Researcher: The target is an HTH-type transcriptional regulator from a Crocinitomicaceae bacterium: MHSKEVTAVQESFIEHWQEIGKHWGVPKALLAVHAWLIVCSEPQSTDDVMSHLGMSRGNAHNMLLDLVAWGLAHPIKKLGKRQIRFMAEKEEWAMMTAIIRIRKKRELDPFLTLEDWRRVHTSELKSESCDGLEERLVSWMVTARKMDRLTHLASREDESWWKRWLFSALRTN

The starting design is a 70-residue minibinder: MSLFERFEDFVSEVLEFVESREDSGDDDDDDRREAFFYFFLAWLTFFSGKSPDSFPLTRRSFRRFLERRR

This is the structural model for those sequences.
């Protein structure tokens, strides 16, 4: 009886998580699986995800593997269970930095390789047909390197901070 | 100033704030983490194209955060 009531709240959370996370650059289906793992108190197998979210076994397994690769979920072996189970990353800061690391890998790191291209083409970039382009590229590279440094600094923060974040989270902006 | 130029300035301002706050106390730790949160939120929303007001709101919230730290 009580598990059915939790299921209704769980469905609402999944929809809300998908709405929040649509800006993170990840697939909607992956957000649904992630939200399901977050809301479940017990580690989930591929079959559990498949049945509850109504997706094929292959798709459920691929989403779980993607979450593990991104650091948003962890595989768990339990004695007496034939399937590997998965649990969401529990620490809020670690989850946040995992999401930002995905964005770094997908967007920032490829963009940073443009600096190598710029250095090879320095004399062409000084031509009048490229007026202003080198200055724009340099400016963009400065910003990209600052973003990279910010992600690095954030990963160094101690993640026992949940005791202290209440004061920050209570602030209105 | 273009929207992208505002984003560049925002990133610089966050980095300056975080670097100026050395490990000194719980309030500084919370302040750095809040500044990182504004950076994460701006990055996650700026390039999406689906929430055009998200970055301007994030930037305003960060500037209010800076004002409270005077």
């Amino acid at each position: 009886m009580h598990s059915k009531e939790v299921t209704a709240v769980q469905e609402s959370f999944i929809e809300h998580w998908q709405e929040i996370g649509k800006h993170w650059g990840v697939p909607k289906a992956l957000l649904a699986v992630h939200a399901w793992l977050i809301v479940c108190s017990e580690p989930q197998s591929t079959d559990d995800v498949m049945s509850h979210l109504g997706m094929s076994r292959g798709n459920a397994h691929n989403m779980l593997l993607d979450l593990v690769a991104w650091g948003l979920a962890h595989p768990i072996k339990k004695l007496g269970k034939r399937q590997i189970r998965f649990m969401a990353e529990k620490e809020e800061w670690a989850m946040m930095t995992a999401i930002i690391r995905i964005r770094k890998k997908r967007e920032l790191d490829p963009f940073l390789t443009l600096e190598d291209w710029r250095r090879v083409h320095t004399s062409e970039l000084k031509s009048e047909s490229c007026d202003g382009l080198e200055e724009r590229l340099v400016s963009w590279m400065v910003t990209a390197r600052k973003m990279d440094r910010l992600t690095h600094l954030a990963s160094r923060e101690d993640e026992s901070w949940w005791k202290r974040w209440l004061f920050s989270a209570l602030r209105t902006n | 100033m273009s929207l992208f130029e505002r984003f560049e300035d925002f990133v610089s301002e966050v980095l300056e704030f975080v670097e100026s706050r050395e490990d000194s106390g719980d309030d500084d730790d919370d302040d750095r983490r809040e500044a990182f949160f504004y950076f994460f939120l701006a990055w996650l929303t700026f390039f999406s194209g689906k929430s055009p007001d998200s970055f301007p709101l994030t930037r305003r919230s960060f500037r209010r955060f800076l004002e409270r730290r005077r």

How does it sit?

Modeller: Two helices make the contacts. The binder's first lies along target Trp140, Thr143, Met147 and Leu150. Its second presses Phe36, Phe37, Phe39, Phe40 and Trp43 against a largely hydrophobic target surface that includes Trp93, Met96, Ile100 and Met147. All structures and outcomes here are computed, not measured. Each candidate is compared with the parent, the best design so far.

Researcher: What happens with binder glutamate 8 to isoleucine, arginine 33 to tyrosine and lysine 50 to tyrosine?

Modeller: The modelled interface deteriorates sharply. Ile8 still touches target Thr143 but cannot hydrogen-bond to Ser139. Tyr33 keeps target Trp161 while losing Trp93 and the salt bridge to Glu157, and Tyr50 makes no lasting contact. The lost polar pairings may matter.

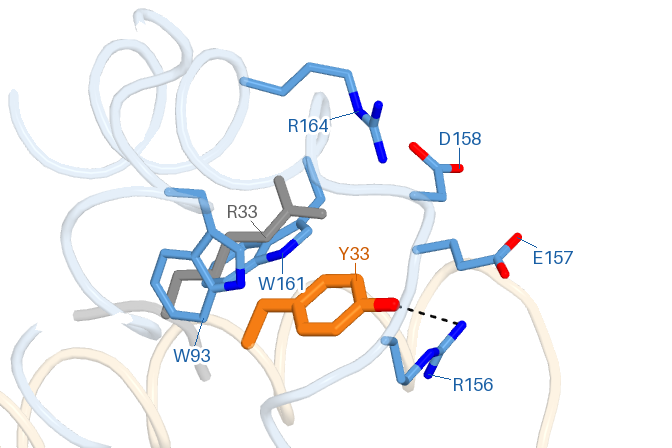
Arginine 33 to tyrosine near target Trp93, Glu157 and Trp161, with the old side chain gray, the new orange and target residues blue. Throughout, dashed lines are the polar contacts of just the one model drawn; the text follows the consensus of the predictions, so the two can differ.

Researcher: And phenylalanine 7 to glutamine, phenylalanine 39 to leucine and arginine 68 to tyrosine?

Modeller: A large predicted loss, with no reliable placement of the binder. In the parent, both rings rest on target Met147, and Phe39 also on Leu150, so this greasy patch probably loses cover. Arg68 has no regular partner.

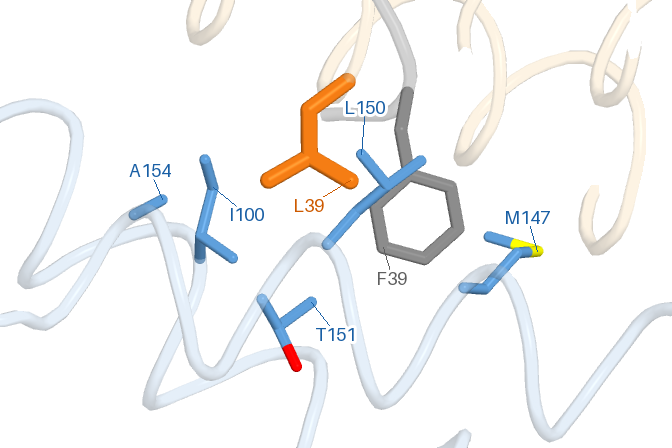
Phenylalanine 39 to leucine beside target Met147 and Leu150.

Researcher: What about phenylalanine 40 to tyrosine, phenylalanine 47 to methionine and arginine 68 to lysine?

Modeller: That is computed to be highly unfavorable, and the pose becomes uncertain. The parent's Phe40 nestles among target Trp93, Met96 and Ile100, where a hydroxyl may be costly to bury. The other two positions make little or no contact.

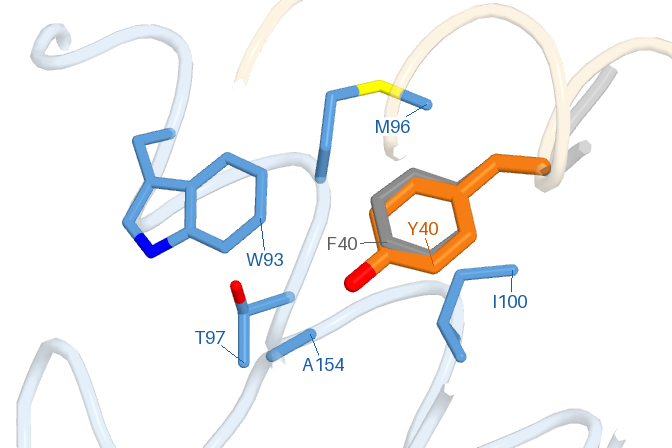
Phenylalanine 40 to tyrosine among target Trp93, Met96 and Ile100.

Researcher: How about aspartate 26 to glutamate with leucine 44 to threonine?

Modeller: The modelled interface improves, and this becomes the parent. Leu44 lies against target Trp24, Ile99, Ile100 and Arg103, whereas Thr44 trades that packing for a hydrogen bond to Arg103. Glu26 just reaches target Arg164, where aspartate has no steady contact. Either mutation could be responsible.

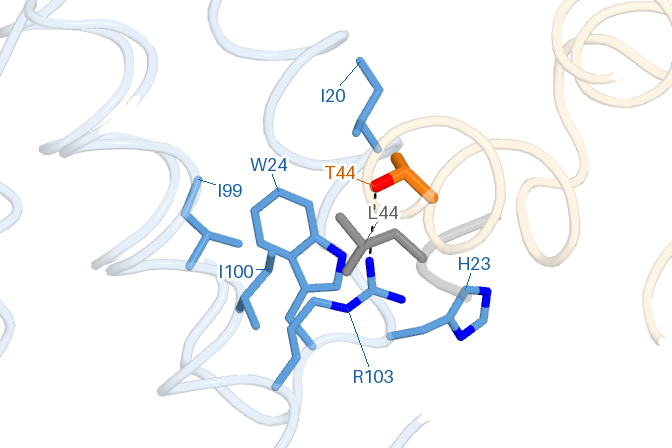
Leucine 44 to threonine near target Trp24, Ile99 and Arg103.

Researcher: Leucine 15 to arginine with lysine 50 to methionine?

Modeller: This pair is expected to reduce affinity greatly, and no dependable pose emerges. Leu15 lies against target Lys146, Arg149 and Leu150, so arginine would bring positive charge beside two positive residues. The parent's Lys50 touches target Glu19, and methionine removes its complementary charge.

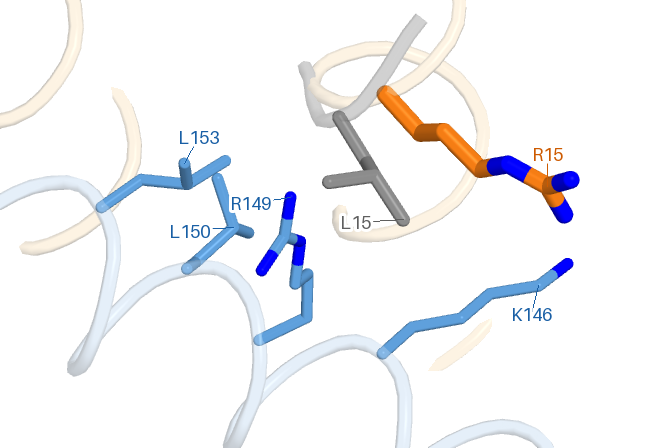
Leucine 15 to arginine, overlaid on the parent's pose, beside target Lys146, Arg149 and Leu150.

Researcher: What of glutamate 8 to methionine, aspartate 29 to asparagine and phenylalanine 40 to aspartate?

Modeller: Strongly unfavorable in the prediction, with the binder's position unresolved. Aspartate would put a charge where Phe40 meets target Met96, Ile99 and Ile100, a likely penalty. The other mutations remove the groups that pair with target Ser139 and Arg164.

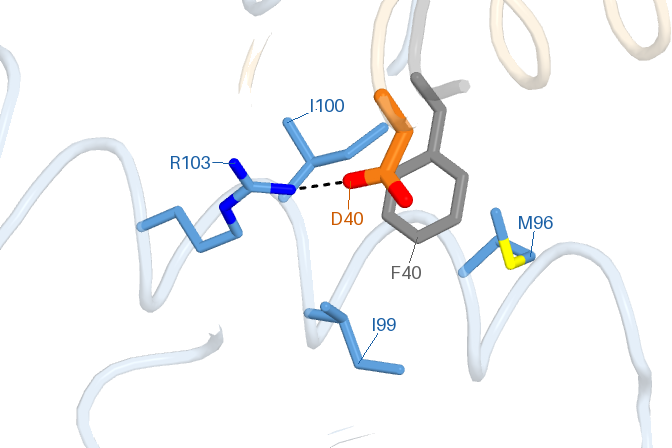
Phenylalanine 40 to aspartate near target Met96, Ile99 and Ile100.

Researcher: Binder glutamate 19 to aspartate with threonine 44 to glutamate?

Modeller: The predicted loss is large. Asp19 retains the salt bridge to target Arg149, and Glu44 replaces the hydrogen bond to Arg103 with a salt bridge. Elsewhere, a few contacts disappear, including binder Asp29 with target Arg164 and Phe40 with target Ile99. These changes hardly explain so steep a drop.

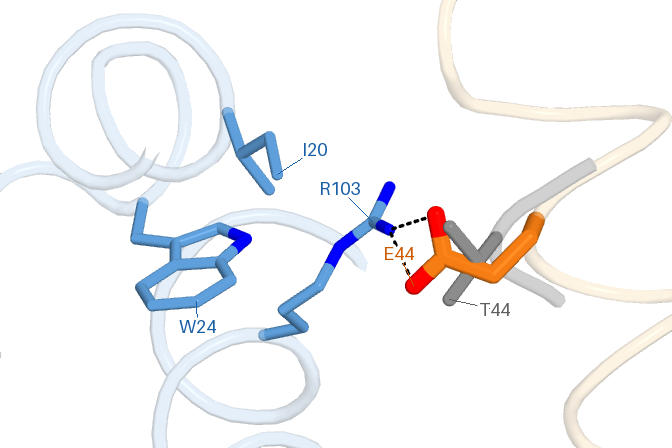
Threonine 44 to glutamate near target Ile20, Trp24 and Arg103.

Researcher: And aspartate 29 to arginine, arginine 32 to isoleucine and phenylalanine 39 to tryptophan?

Modeller: A predicted gain, making this the parent. The larger ring of Trp39 keeps target Met147 and Leu150 and adds Thr151. Arg29 leans on target Trp161, giving up aspartate's salt bridge to Arg164 but ending its repulsion with Glu157. Ile32 sheds both arginine's bridge to Glu157 and its repulsion with Arg164. Binder Phe37 also gains target Glu92 and Trp93. Broader packing plausibly helps, though no mutation is isolated.

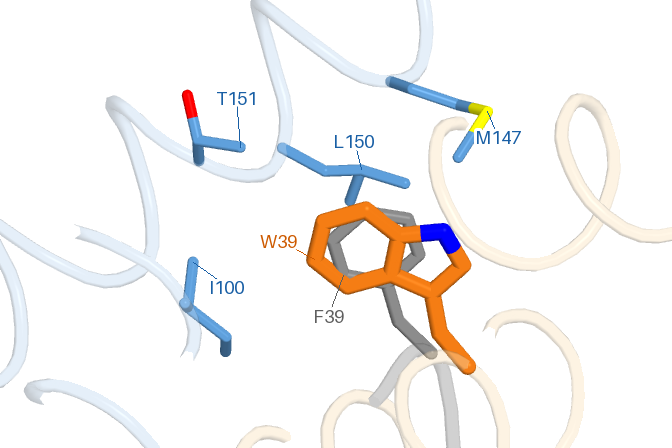
Phenylalanine 39 to tryptophan beside target Met147, Leu150 and Thr151.

Researcher: What about binder glutamate 19 to glutamine, phenylalanine 36 to tyrosine and tryptophan 39 to serine?

Modeller: The modelled interface deteriorates severely, leaving no trustworthy pose. Serine is too small to replace Trp39's packing, and glutamine cannot form the salt bridge to target Arg149. Tyr36 would add a hydroxyl among target Trp93, Leu150, Leu153 and Ala154.

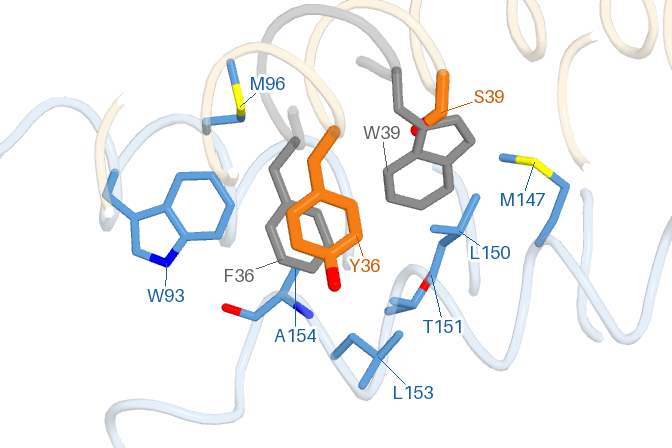
Phenylalanine 36 to tyrosine and tryptophan 39 to serine near target Trp93, Met147 and Leu150.

Researcher: Binder glutamate 19 to phenylalanine, phenylalanine 40 to threonine and serine 48 to leucine?

Modeller: These are expected to reduce affinity sharply, and the docking is uncertain. Target Arg149 loses a charged partner, and threonine probably underfills Phe40's site against target Trp24, Met96, Ile99 and Ile100. Ser48 only grazes the target in the parent.

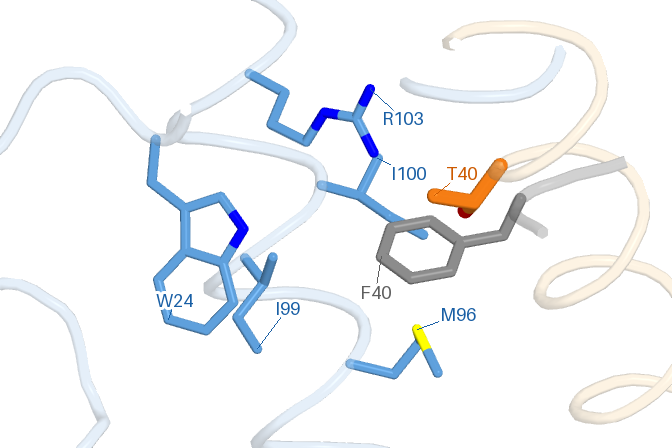
Phenylalanine 40 to threonine among target Trp24, Met96, Ile99 and Ile100.

Researcher: How does phenylalanine 36 to histidine fare with phenylalanine 47 to alanine?

Modeller: It is computed to be unfavorable. His36 keeps the same target neighbours, Trp93, Leu150, Leu153 and Ala154, but binder Phe37 loses target Glu92 and Trp93. Position 47 makes only glancing contact either way.

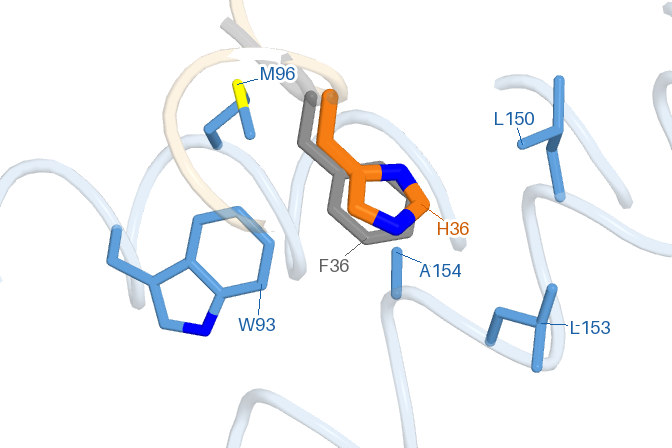
Phenylalanine 36 to histidine among target Trp93, Leu150 and Leu153.

Researcher: And phenylalanine 36 to histidine with phenylalanine 62 to histidine?

Modeller: Also a predicted loss. His36 holds its contacts, and position 62 has no steady ones before or after. Binder Phe37 again loses target Trp93, and Val18 loses target Leu150. The shared mutation suggests that a polar ring suits this hydrophobic site poorly, although it never appears alone.

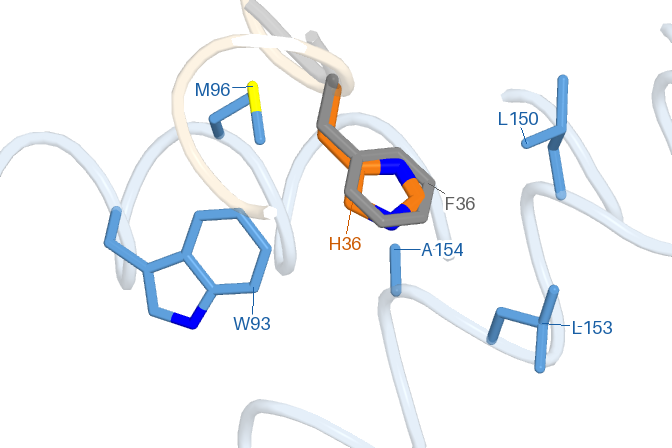
Phenylalanine 36 to histidine near target Trp93, Leu153 and Ala154.

Researcher: Valine 14 to lysine with leucine 15 to lysine?

Modeller: The predicted loss is severe, with no settled pose. Both original residues cover target Leu150. Lysines would replace that hydrophobic cover with charges near target Lys146 and Arg149, probably causing repulsion.

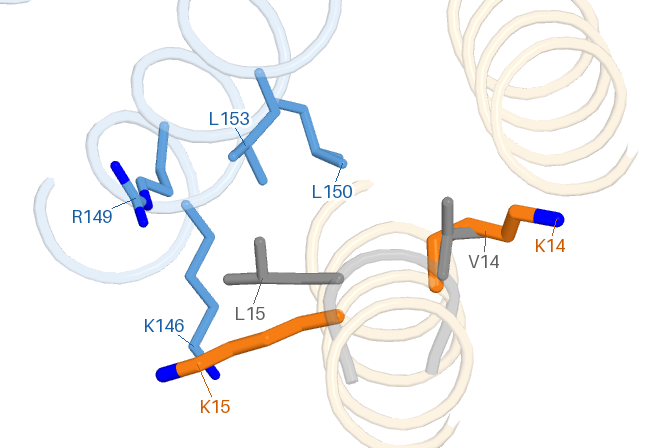
Valine 14 to lysine and leucine 15 to lysine, overlaid on the parent's pose, near target Lys146, Arg149 and Leu150.

Researcher: What about arginine 29 to methionine, arginine 33 to phenylalanine and phenylalanine 47 to tyrosine?

Modeller: The modelled interface deteriorates greatly, and the binder cannot be placed reliably. Both arginines lie on target Trp161, and Arg33 also on Trp93. Neutral replacements may forfeit the attraction between a cation and an aromatic ring. Phe47 merely brushes target His23.

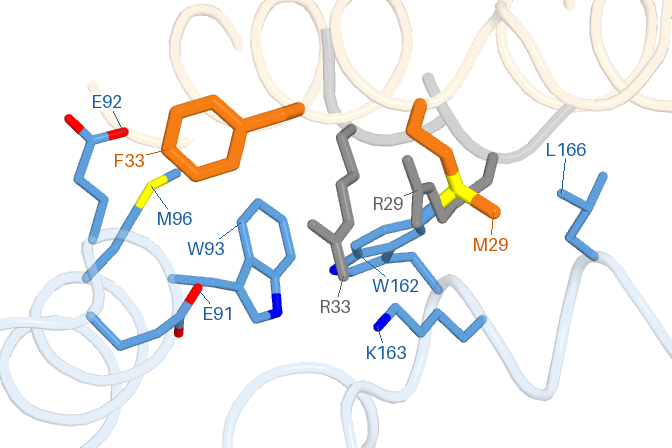
Arginine 29 to methionine and arginine 33 to phenylalanine, shown with target Glu92, Trp93 and Trp162.

Researcher: Glutamate 8 to leucine, valine 11 to leucine and phenylalanine 37 to tyrosine?

Modeller: That combination is computed to be very unfavorable and yields no credible pose. Leu8 cannot hydrogen-bond to target Ser139, and Leu11 may crowd valine's place against Thr143, Lys146 and Met147. Tyr37 adds a hydroxyl to a ring that meets target Glu92, Trp93 and Met96.

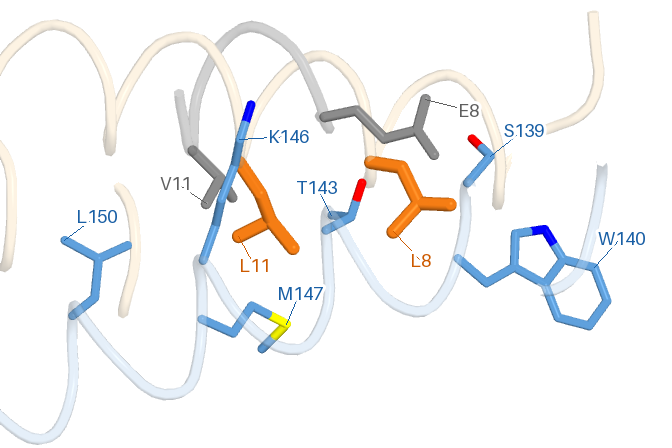
Glutamate 8 to leucine and valine 11 to leucine near target Ser139, Thr143 and Met147.

Researcher: And leucine 15 to alanine with phenylalanine 37 to tyrosine?

Modeller: A large predicted loss, again with the pose in doubt. Alanine would leave much of Leu15's site on target Lys146, Arg149 and Leu150 empty. Tyr37 may also fit poorly, but the effects cannot be separated.

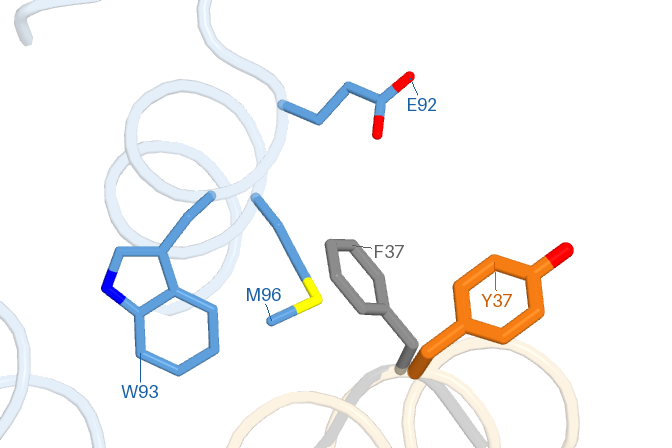
Phenylalanine 37 to tyrosine, overlaid on the parent's pose, beside target Glu92, Trp93 and Met96.

Researcher: Which design is best overall?

Modeller: The one carrying Glu26, Arg29, Ile32, Trp39 and Thr44, whose confidently modelled interface improves greatly on the start: MSLFERFEDFVSEVLEFVESREDSGEDDRDDIREAFFYWFLAWTTFFSGKSPDSFPLTRRSFRRFLERRR

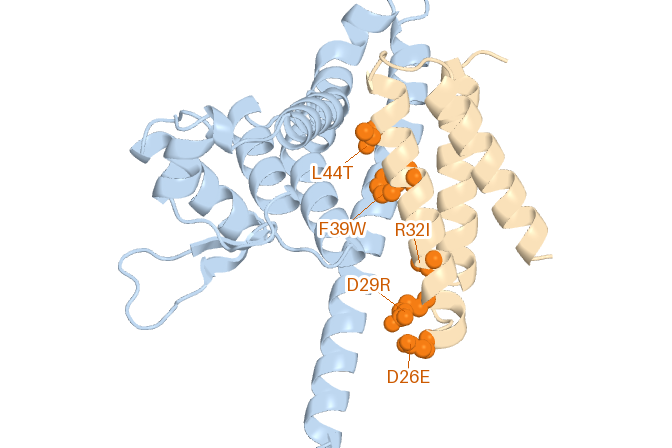
The final complex, with the target pale blue, the binder pale orange and side chains that differ from the start as orange spheres.

Researcher: What does this target want from a binder?

Modeller: The predictions favor a hydrophobic core with polar partners around it, though grouped mutations make each preference an inference. On the binder's first helix, that means Val11, Val14 and Leu15 against the target stretch from Thr143 to Leu150, with Glu8 pairing with Ser139 and Glu19 with Arg149.

On the second, they favor phenylalanines at 36, 37 and 40 over the target surface around Trp93 and Met96, and Trp39 on Met147. Trp43, never varied, and the small, polar Thr44 hydrogen-bond to target Arg103. Arg29 and Arg33 lie on target Trp161, and Glu26 pairs with Arg164.

They disfavor positive charge at binder positions 14 and 15, smaller side chains at 15, 39 and 40, and polar groups on the core phenylalanines. An added salt bridge, as with Glu44, does not guarantee a predicted gain.